Interviewer: The target is a DUF992 domain-containing protein from Labrys, possibly a single domain of it.

Target sequence: MAADHARFDRGPALTGTGLLCAGLFALMLGTDPAAAAPRFVNCGGAAMLGAALLNCSHLAPAKPAQLCNFSWSLLQVGNVPQVVSGSFLLPPGASNAQVYQGAGYVAALASPVILCQDQN

Starting minibinder, 88 residues: GLKIKLNIPKKYRKAIDKFLEKYAKEFEELENAKTNEERKRIAKILAKGLEKVAKKLKPKEYLFPFIWEPNGDIIVQMTMTAKDDENN

Predicted complex (target, then binder):
């Protein structure tokens, strides 16, 4: 997520930092996690330099394991958009479990969409 | 095609091999599934079976992702770690 601040170095004429944050917020708003993932499931994804990684935690040890499905729009080497999908079982108390790793990706086009349900 | 990747300590391998034999039909159905809904249904069945195996074995940690690659490959990973204090 970190943009190279030097490449966007502008004069201080306005709240340029604030404007950049507003631009980043607009991009984040396009990925609104209205998906059904429960609050105790926390996932983070990153795609850069030939790899895409998705890690998830199950923060509520007293809740059931979660069967989750994800869909993730990624940018392949050569600027080819691709969608990766899958499922994972996330046990209670899992911490930064790597639920996906893929090669050949240079960027994420959106946050992963994750939907979960109780797994008894 | 279907790829099964195992990261399983030797002490748990027999139980995982039995799971793979028991659910061979479901793995075949997963490989041939045409829709995401069928894939989710089969993954739920397999995940339930794997959860039972994990509860019996009581590993330190376990994780069972199912990945559908855009090229059509299906990857099922089975990872378990042993508890350190069970060393014999």
């Amino acid at each position: 997520m970190a943009a190279d601040h030097a490449r966007f170095d502008r004069g201080p004429a306005l709240t340029g930092t604030g404007l950049l944050c507003a631009g980043l917020f607009a991009l984040m708003l396009g990925t609104d996690p209205a998906a059904a993932a429960p609050r105790f499931v926390n996932c983070g994804g990153a795609a850069m330099l030939g790899a895409a990684l998705l890690n998830c935690s199950h923060l509520a040890p007293a809740k059931p394991a979660q069967l989750c499905n994800f869909s993730w729009s990624l940018l392949q080497v050569g600027n080819v958009p691709q969608v990766v999908s899958g499922s994972f079982l996330l046990p209670p108390g899992a911490s930064n479990a790597q639920v996906y790793q893929g090669a050949g990706y240079v960027a994420a086009l959106a946050s992963p969409v994750i939907l979960c349900q109780d797994q008894n | 095609g279907l790829k099964i990747k195992l990261n399983i300590p030797k002490k748990y391998r027999k139980a995982i091999d039995k799971f793979l034999e028991k659910y061979a039909k479901e793995f075949e159905e997963l490989e041939n599934a045409k829709t995401n809904e069928e894939r989710k249904r089969i993954a739920k069945i397999l995940a339930k079976g794997l959860e039972k195996v994990a509860k019996k074995l009581k590993p330190k940690e376990y994780l069972f992702p199912f990945i559908w690659e855009p090229n059509g490959d299906i990857i099922v990973q089975m990872t378990m770690t042993a508890k350190d204090d069970e060393n014999n």

What does the site look like?

Designer: It is mostly β-strand, including the target stretches Q82 to L89 and A97 to Y100. Every structure and outcome here comes from computation rather than experiment.

Interviewer: What do the replacements P65S and W68F do in the binder's second strand?

Designer: They bring a large predicted gain, and this design becomes the baseline. The start has no reliable placement, whereas now S65 rests against target F88, and F68 lies over target S85 and G86, with a backbone hydrogen bond to S85. Removing proline plausibly helps the strand pair, though neither replacement is tested alone.

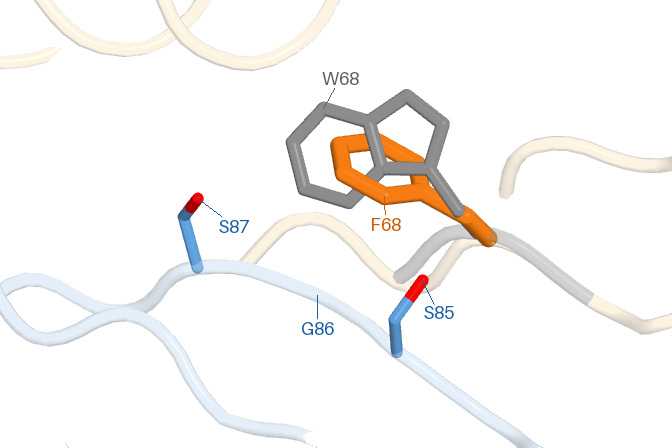
W68F, with the old side chain gray, the new one orange, and target S85, G86 and S87 blue. Dashes in these pictures mark polar contacts in a single prediction; the text follows the consensus of the predictions, so the two can differ.

Interviewer: What about Y62K in that strand, with P70M in the following loop?

Designer: The modelled interface deteriorates sharply. In the baseline, Y62 meets target L89 and P91, while P70 meets target Q82 and V84. With flexible chains replacing both rings, the binder has no dependable position.

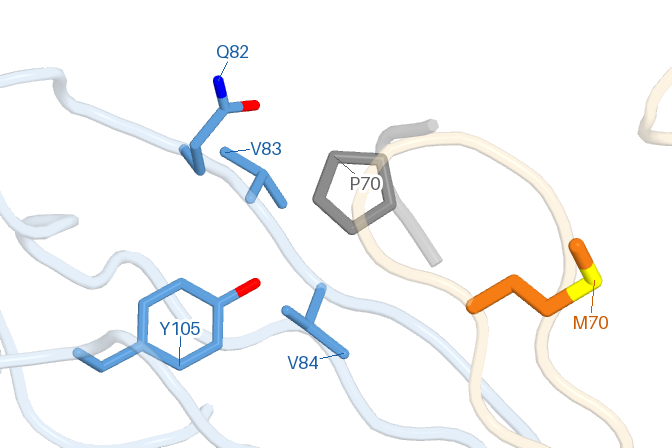
P70M overlaid on the baseline pose, near target Q82 and V84.

Interviewer: And E51D in the second helix, with F68P?

Designer: That scores far below the baseline. E51 had touched target Q119, and F68 had paired with target S85, but now the docking is uncertain. Proline has no backbone NH to donate, so it may disrupt the pairing.

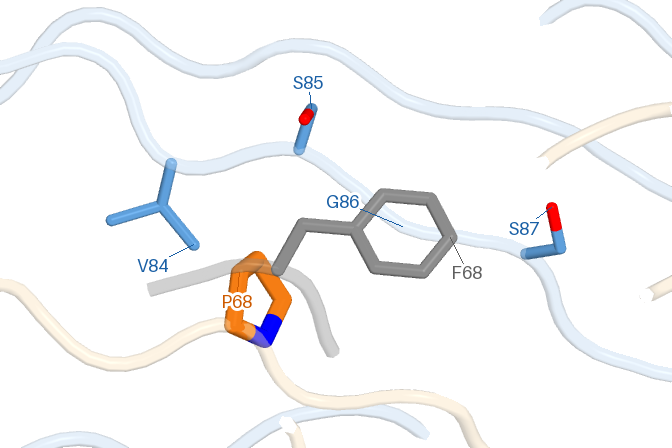
F68P overlaid on the baseline pose, beside target V84 to S87.

Interviewer: How do L63E and F68L fare?

Designer: Predicted binding is greatly reduced, and no clear pose emerges. Glutamate puts a charge where L63 nestled against hydrophobic target A97 and V99, and leucine lacks the flat ring that covered target S85 and G86. Either could be responsible.

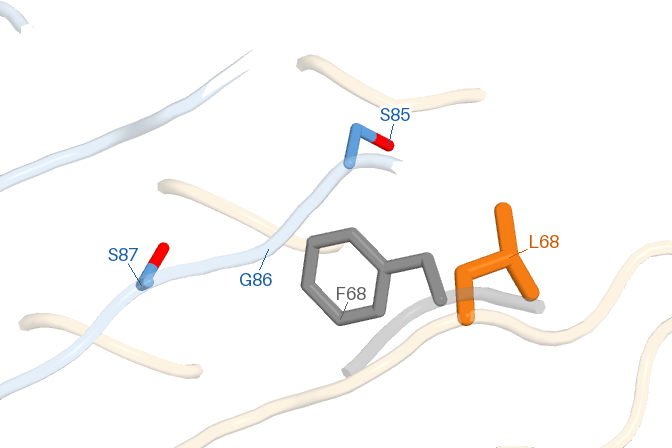
F68L overlaid on the baseline pose, beside target S85 to S87.

Interviewer: Suppose the strand takes F66R and I67E.

Designer: The predicted loss is large, with no trustworthy placement. F66 had lain against target S87, and I67 against target F70 and Y100. Burying a carboxylate beside those aromatic rings is probably costly, although the arginine may contribute.

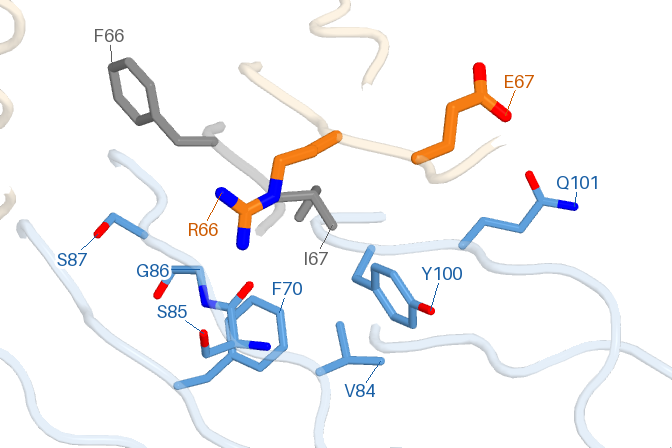
F66R and I67E overlaid on the baseline pose, near target F70, S87 and Y100.

Interviewer: What happens with A47L, in the second helix, and P70V?

Designer: The pair is predicted to destabilize the complex severely. A47 had only grazed target L67, L89 and Q119. The binder now sits differently, with L47 against target G44 and G45, while V70 loses proline's contacts with target Q82 and V84. Leucine may be too bulky for the original arrangement.

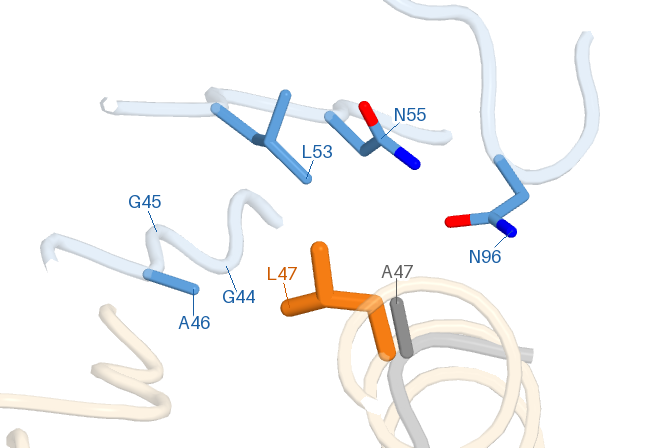
A47L near target G44 and G45, with the earlier binder overlaid on the new pose.

Interviewer: And Y62W together with F68S?

Designer: This design falls far below the baseline and cannot be placed reliably. Tryptophan enlarges the ring that met target L89 and P91, while serine removes the ring over target S85 and G86. Their effects cannot be separated.

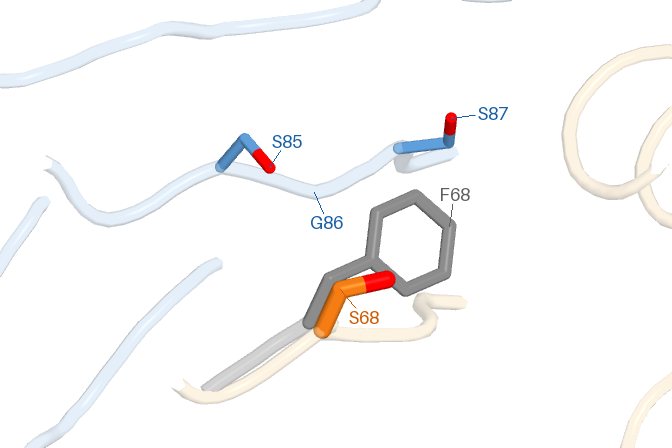
F68S beside target S85, G86 and S87.

Interviewer: What does I67L do alone?

Designer: It causes a large predicted loss. Leucine still reaches target Y100 but no longer F70. Binder E51 also loses its packing with target Q119, and binder L63 with target A97. Since both side chains are hydrophobic and equal in size, shape seems to matter: isoleucine branches next to the backbone, which also suits strands.

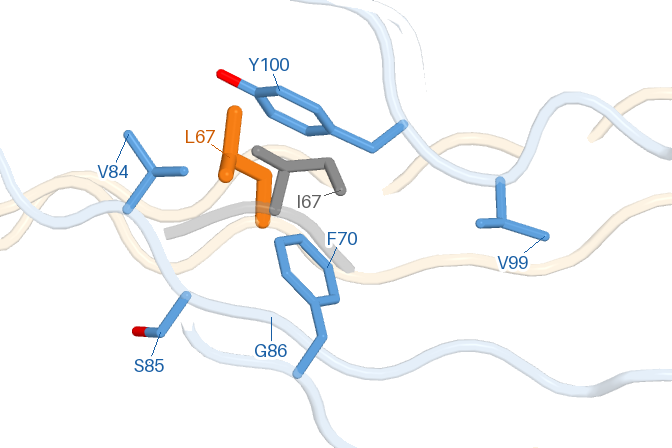
I67L with target F70, V99 and Y100.

Interviewer: How about K40T in the second helix, plus L63Q?

Designer: The modelled interface deteriorates badly, leaving the pose unresolved. Threonine is shorter than the lysine that reached target N69, and glutamine brings a polar group where leucine met target A97 and V99. Both might weaken packing.

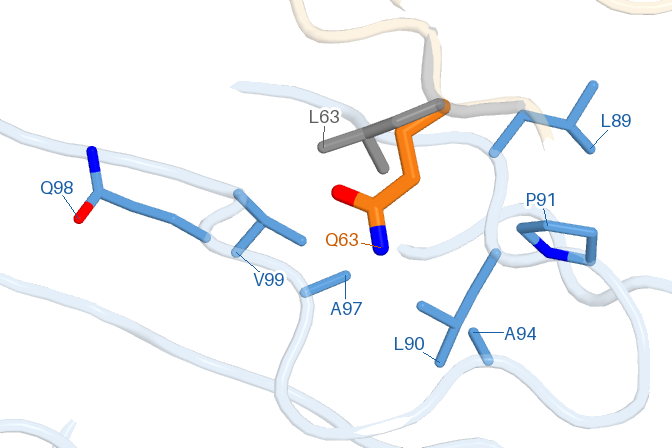
L63Q overlaid on the baseline pose, near target A97 and V99.

Interviewer: Take N36E, also in that helix, with F64Q in the strand.

Designer: Predicted binding is reduced. Position 36 gives up a faint contact with target S85. Q64 keeps the backbone hydrogen bond to target L89 but loses the packing against it, suggesting that a nonpolar side chain fits better. The binder also shifts: K44 bonds to target Q119, E51 leaves it, and A47 settles against target L89.

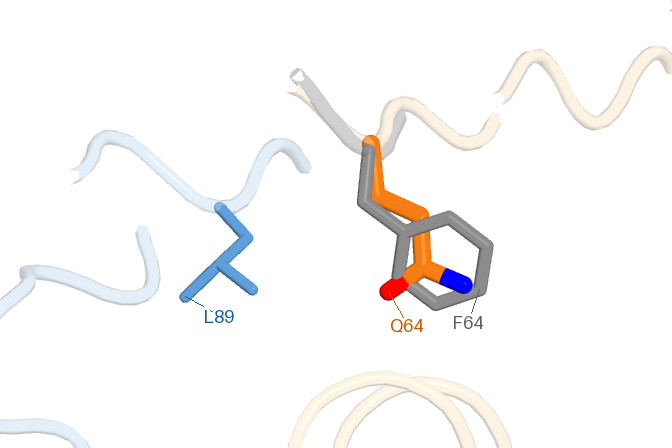
F64Q beside target L89, with the earlier binder overlaid on the new pose.

Interviewer: What follows from Y62E and F64L?

Designer: A steep predicted loss, without a convincing pose. Both original rings leaned on target L89, and Y62 also on target P91. Glutamate seems poorly matched to that nonpolar patch, but the leucine's share is unknown.

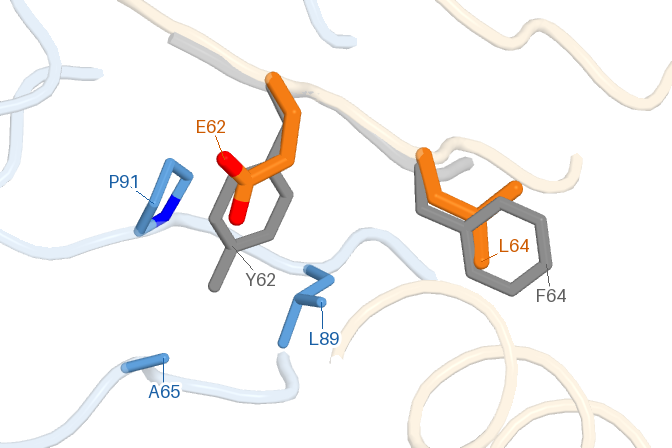
F64L and Y62E with target A65, L89 and P91.

Interviewer: And F66V by itself?

Designer: The modelled interface improves greatly, making this the baseline. Valine keeps the backbone hydrogen bond with target S87, although the ring's packing there disappears, as does the contact between binder L63 and target A97. The contacts do not explain the gain; valine's preference for strands might.

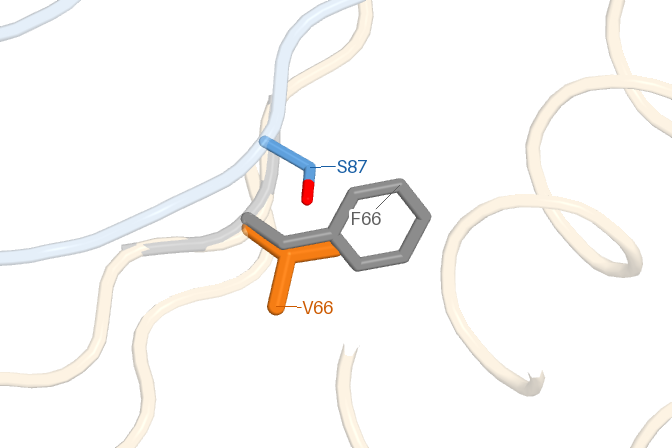
F66V beside target S87.

Interviewer: Where do E51S and P70S land?

Designer: Far below the new baseline. Position 51 only brushes the target before and after. S70 retains target Q82 but loses V84, so proline's nonpolar ring or its rigidity may be what is missing.

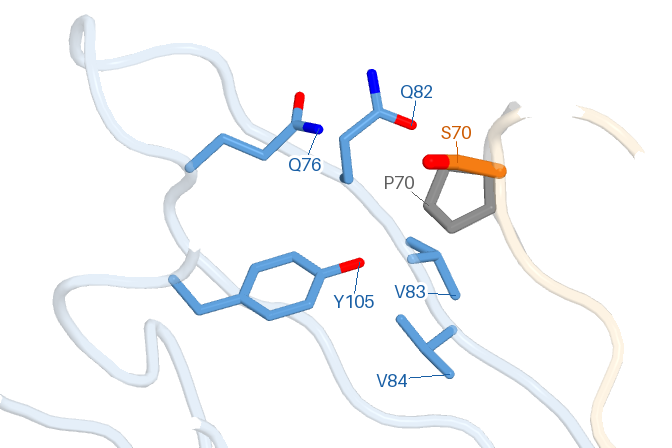
P70S near target Q82, V84 and Y105.

Interviewer: What about K48H in the second helix, paired with L63Q?

Designer: They are predicted to destabilize the complex. K48 skims target Q119, and histidine skims both Q119 and N120. Q63 trades leucine's packing on target V99 for a hydrogen bond to the backbone of target Q98, which may not repay the lost hydrophobic contact.

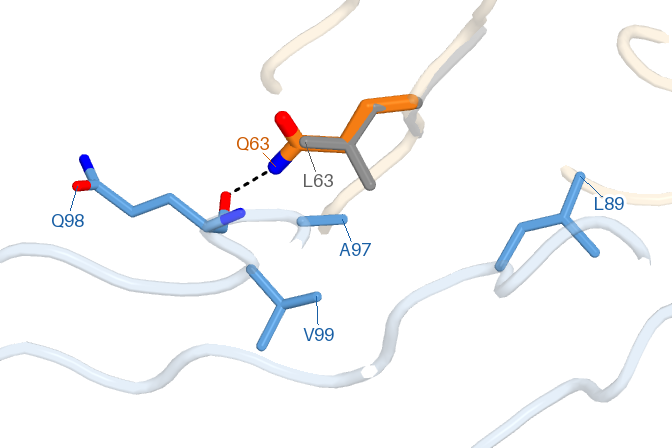
L63Q with target A97, Q98 and V99.

Interviewer: And Y62S with P70A?

Designer: Predicted binding drops heavily. S62 loses target L89 and scarcely reaches P91, while A70 keeps target Q82 but loses V84. The pose shifts, so binder K44 gains a hydrogen bond to target Q119 and F68 stops packing against target S85. Smaller residues apparently hold the strand's ends less well.

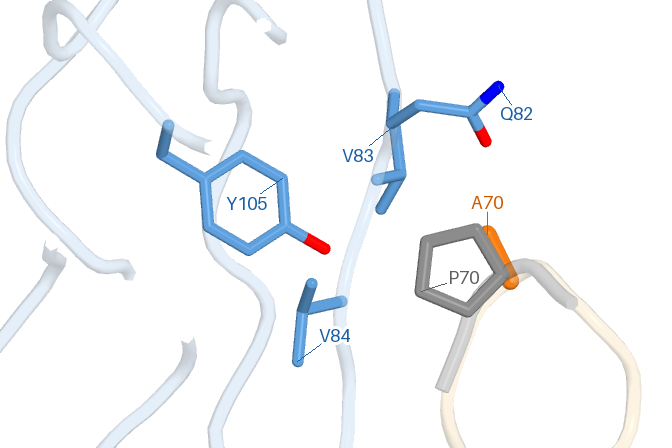
P70A near target Q82, V84 and Y105.

Interviewer: How does the design respond to L50F, in the second helix, and F64I?

Designer: Predicted binding is improved, and both replacements join the baseline. Position 50 has no lasting target contact either way, and I64 preserves the backbone bond and packing with target L89. Elsewhere, K48 now meets target Q119, L63 regains target A97, and S65 exchanges its contact with target F88 for a hydrogen bond to the backbone of target V99. Either replacement could be adjusting how the strand sits.

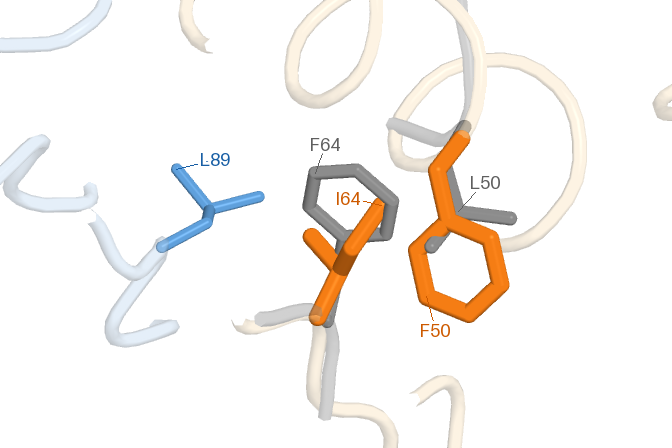
F64I and L50F, with target L89.

Interviewer: What do S65N and F68W give?

Designer: A large predicted loss. N65 touches target F88 instead of bonding to target V99. W68 keeps phenylalanine's contacts and adds target S87, yet binder E69 loses hydrogen bonds to target Y100 and Y105, and K48 loses its packing with target Q119. The larger side chains may disturb their neighbours.

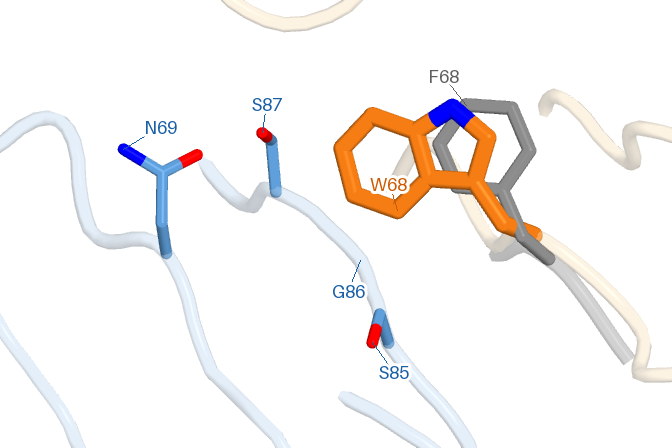
F68W with target N69, S85, G86 and S87.

Interviewer: Which design ranks highest overall?

Designer: The one carrying L50F, F64I, P65S, F66V and W68F. It scores far above the start, with a confidently predicted interface.

Its sequence: GLKIKLNIPKKYRKAIDKFLEKYAKEFEELENAKTNEERKRIAKILAKGFEKVAKKLKPKEYLISVIFEPNGDIIVQMTMTAKDDENN

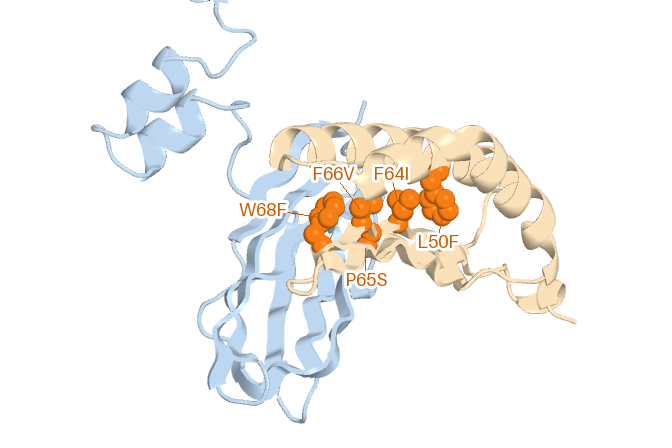
The whole complex, with the target pale blue, the binder pale orange, and side chains that differ from the start as orange spheres.

Interviewer: So what does this target want from a binder?

Designer: The predictions favor a strand whose positions 64, 66 and 68 pair through the backbone with target L89, S87 and S85, best served here by isoleucine, valine and phenylalanine. Nonpolar packing accompanies that pairing: binder Y62 on target P91, L63 on target A97 and V99, I67 on target F70 and Y100, and P70 on target Q82 and V84. Binder S65 and E69 supply hydrogen bonds, while helix residues K40, K44, K48 and E51 rest against target N69, L67, Q119 and L89, respectively.

The predictions disfavor proline at binder positions 65 or 68, charged or non-aromatic polar residues at 62 to 64, and replacing P70 or F68. Those lessons come from paired replacements, so they are less certain than the two isolated preferences: valine over phenylalanine at 66, and isoleucine over leucine at 67.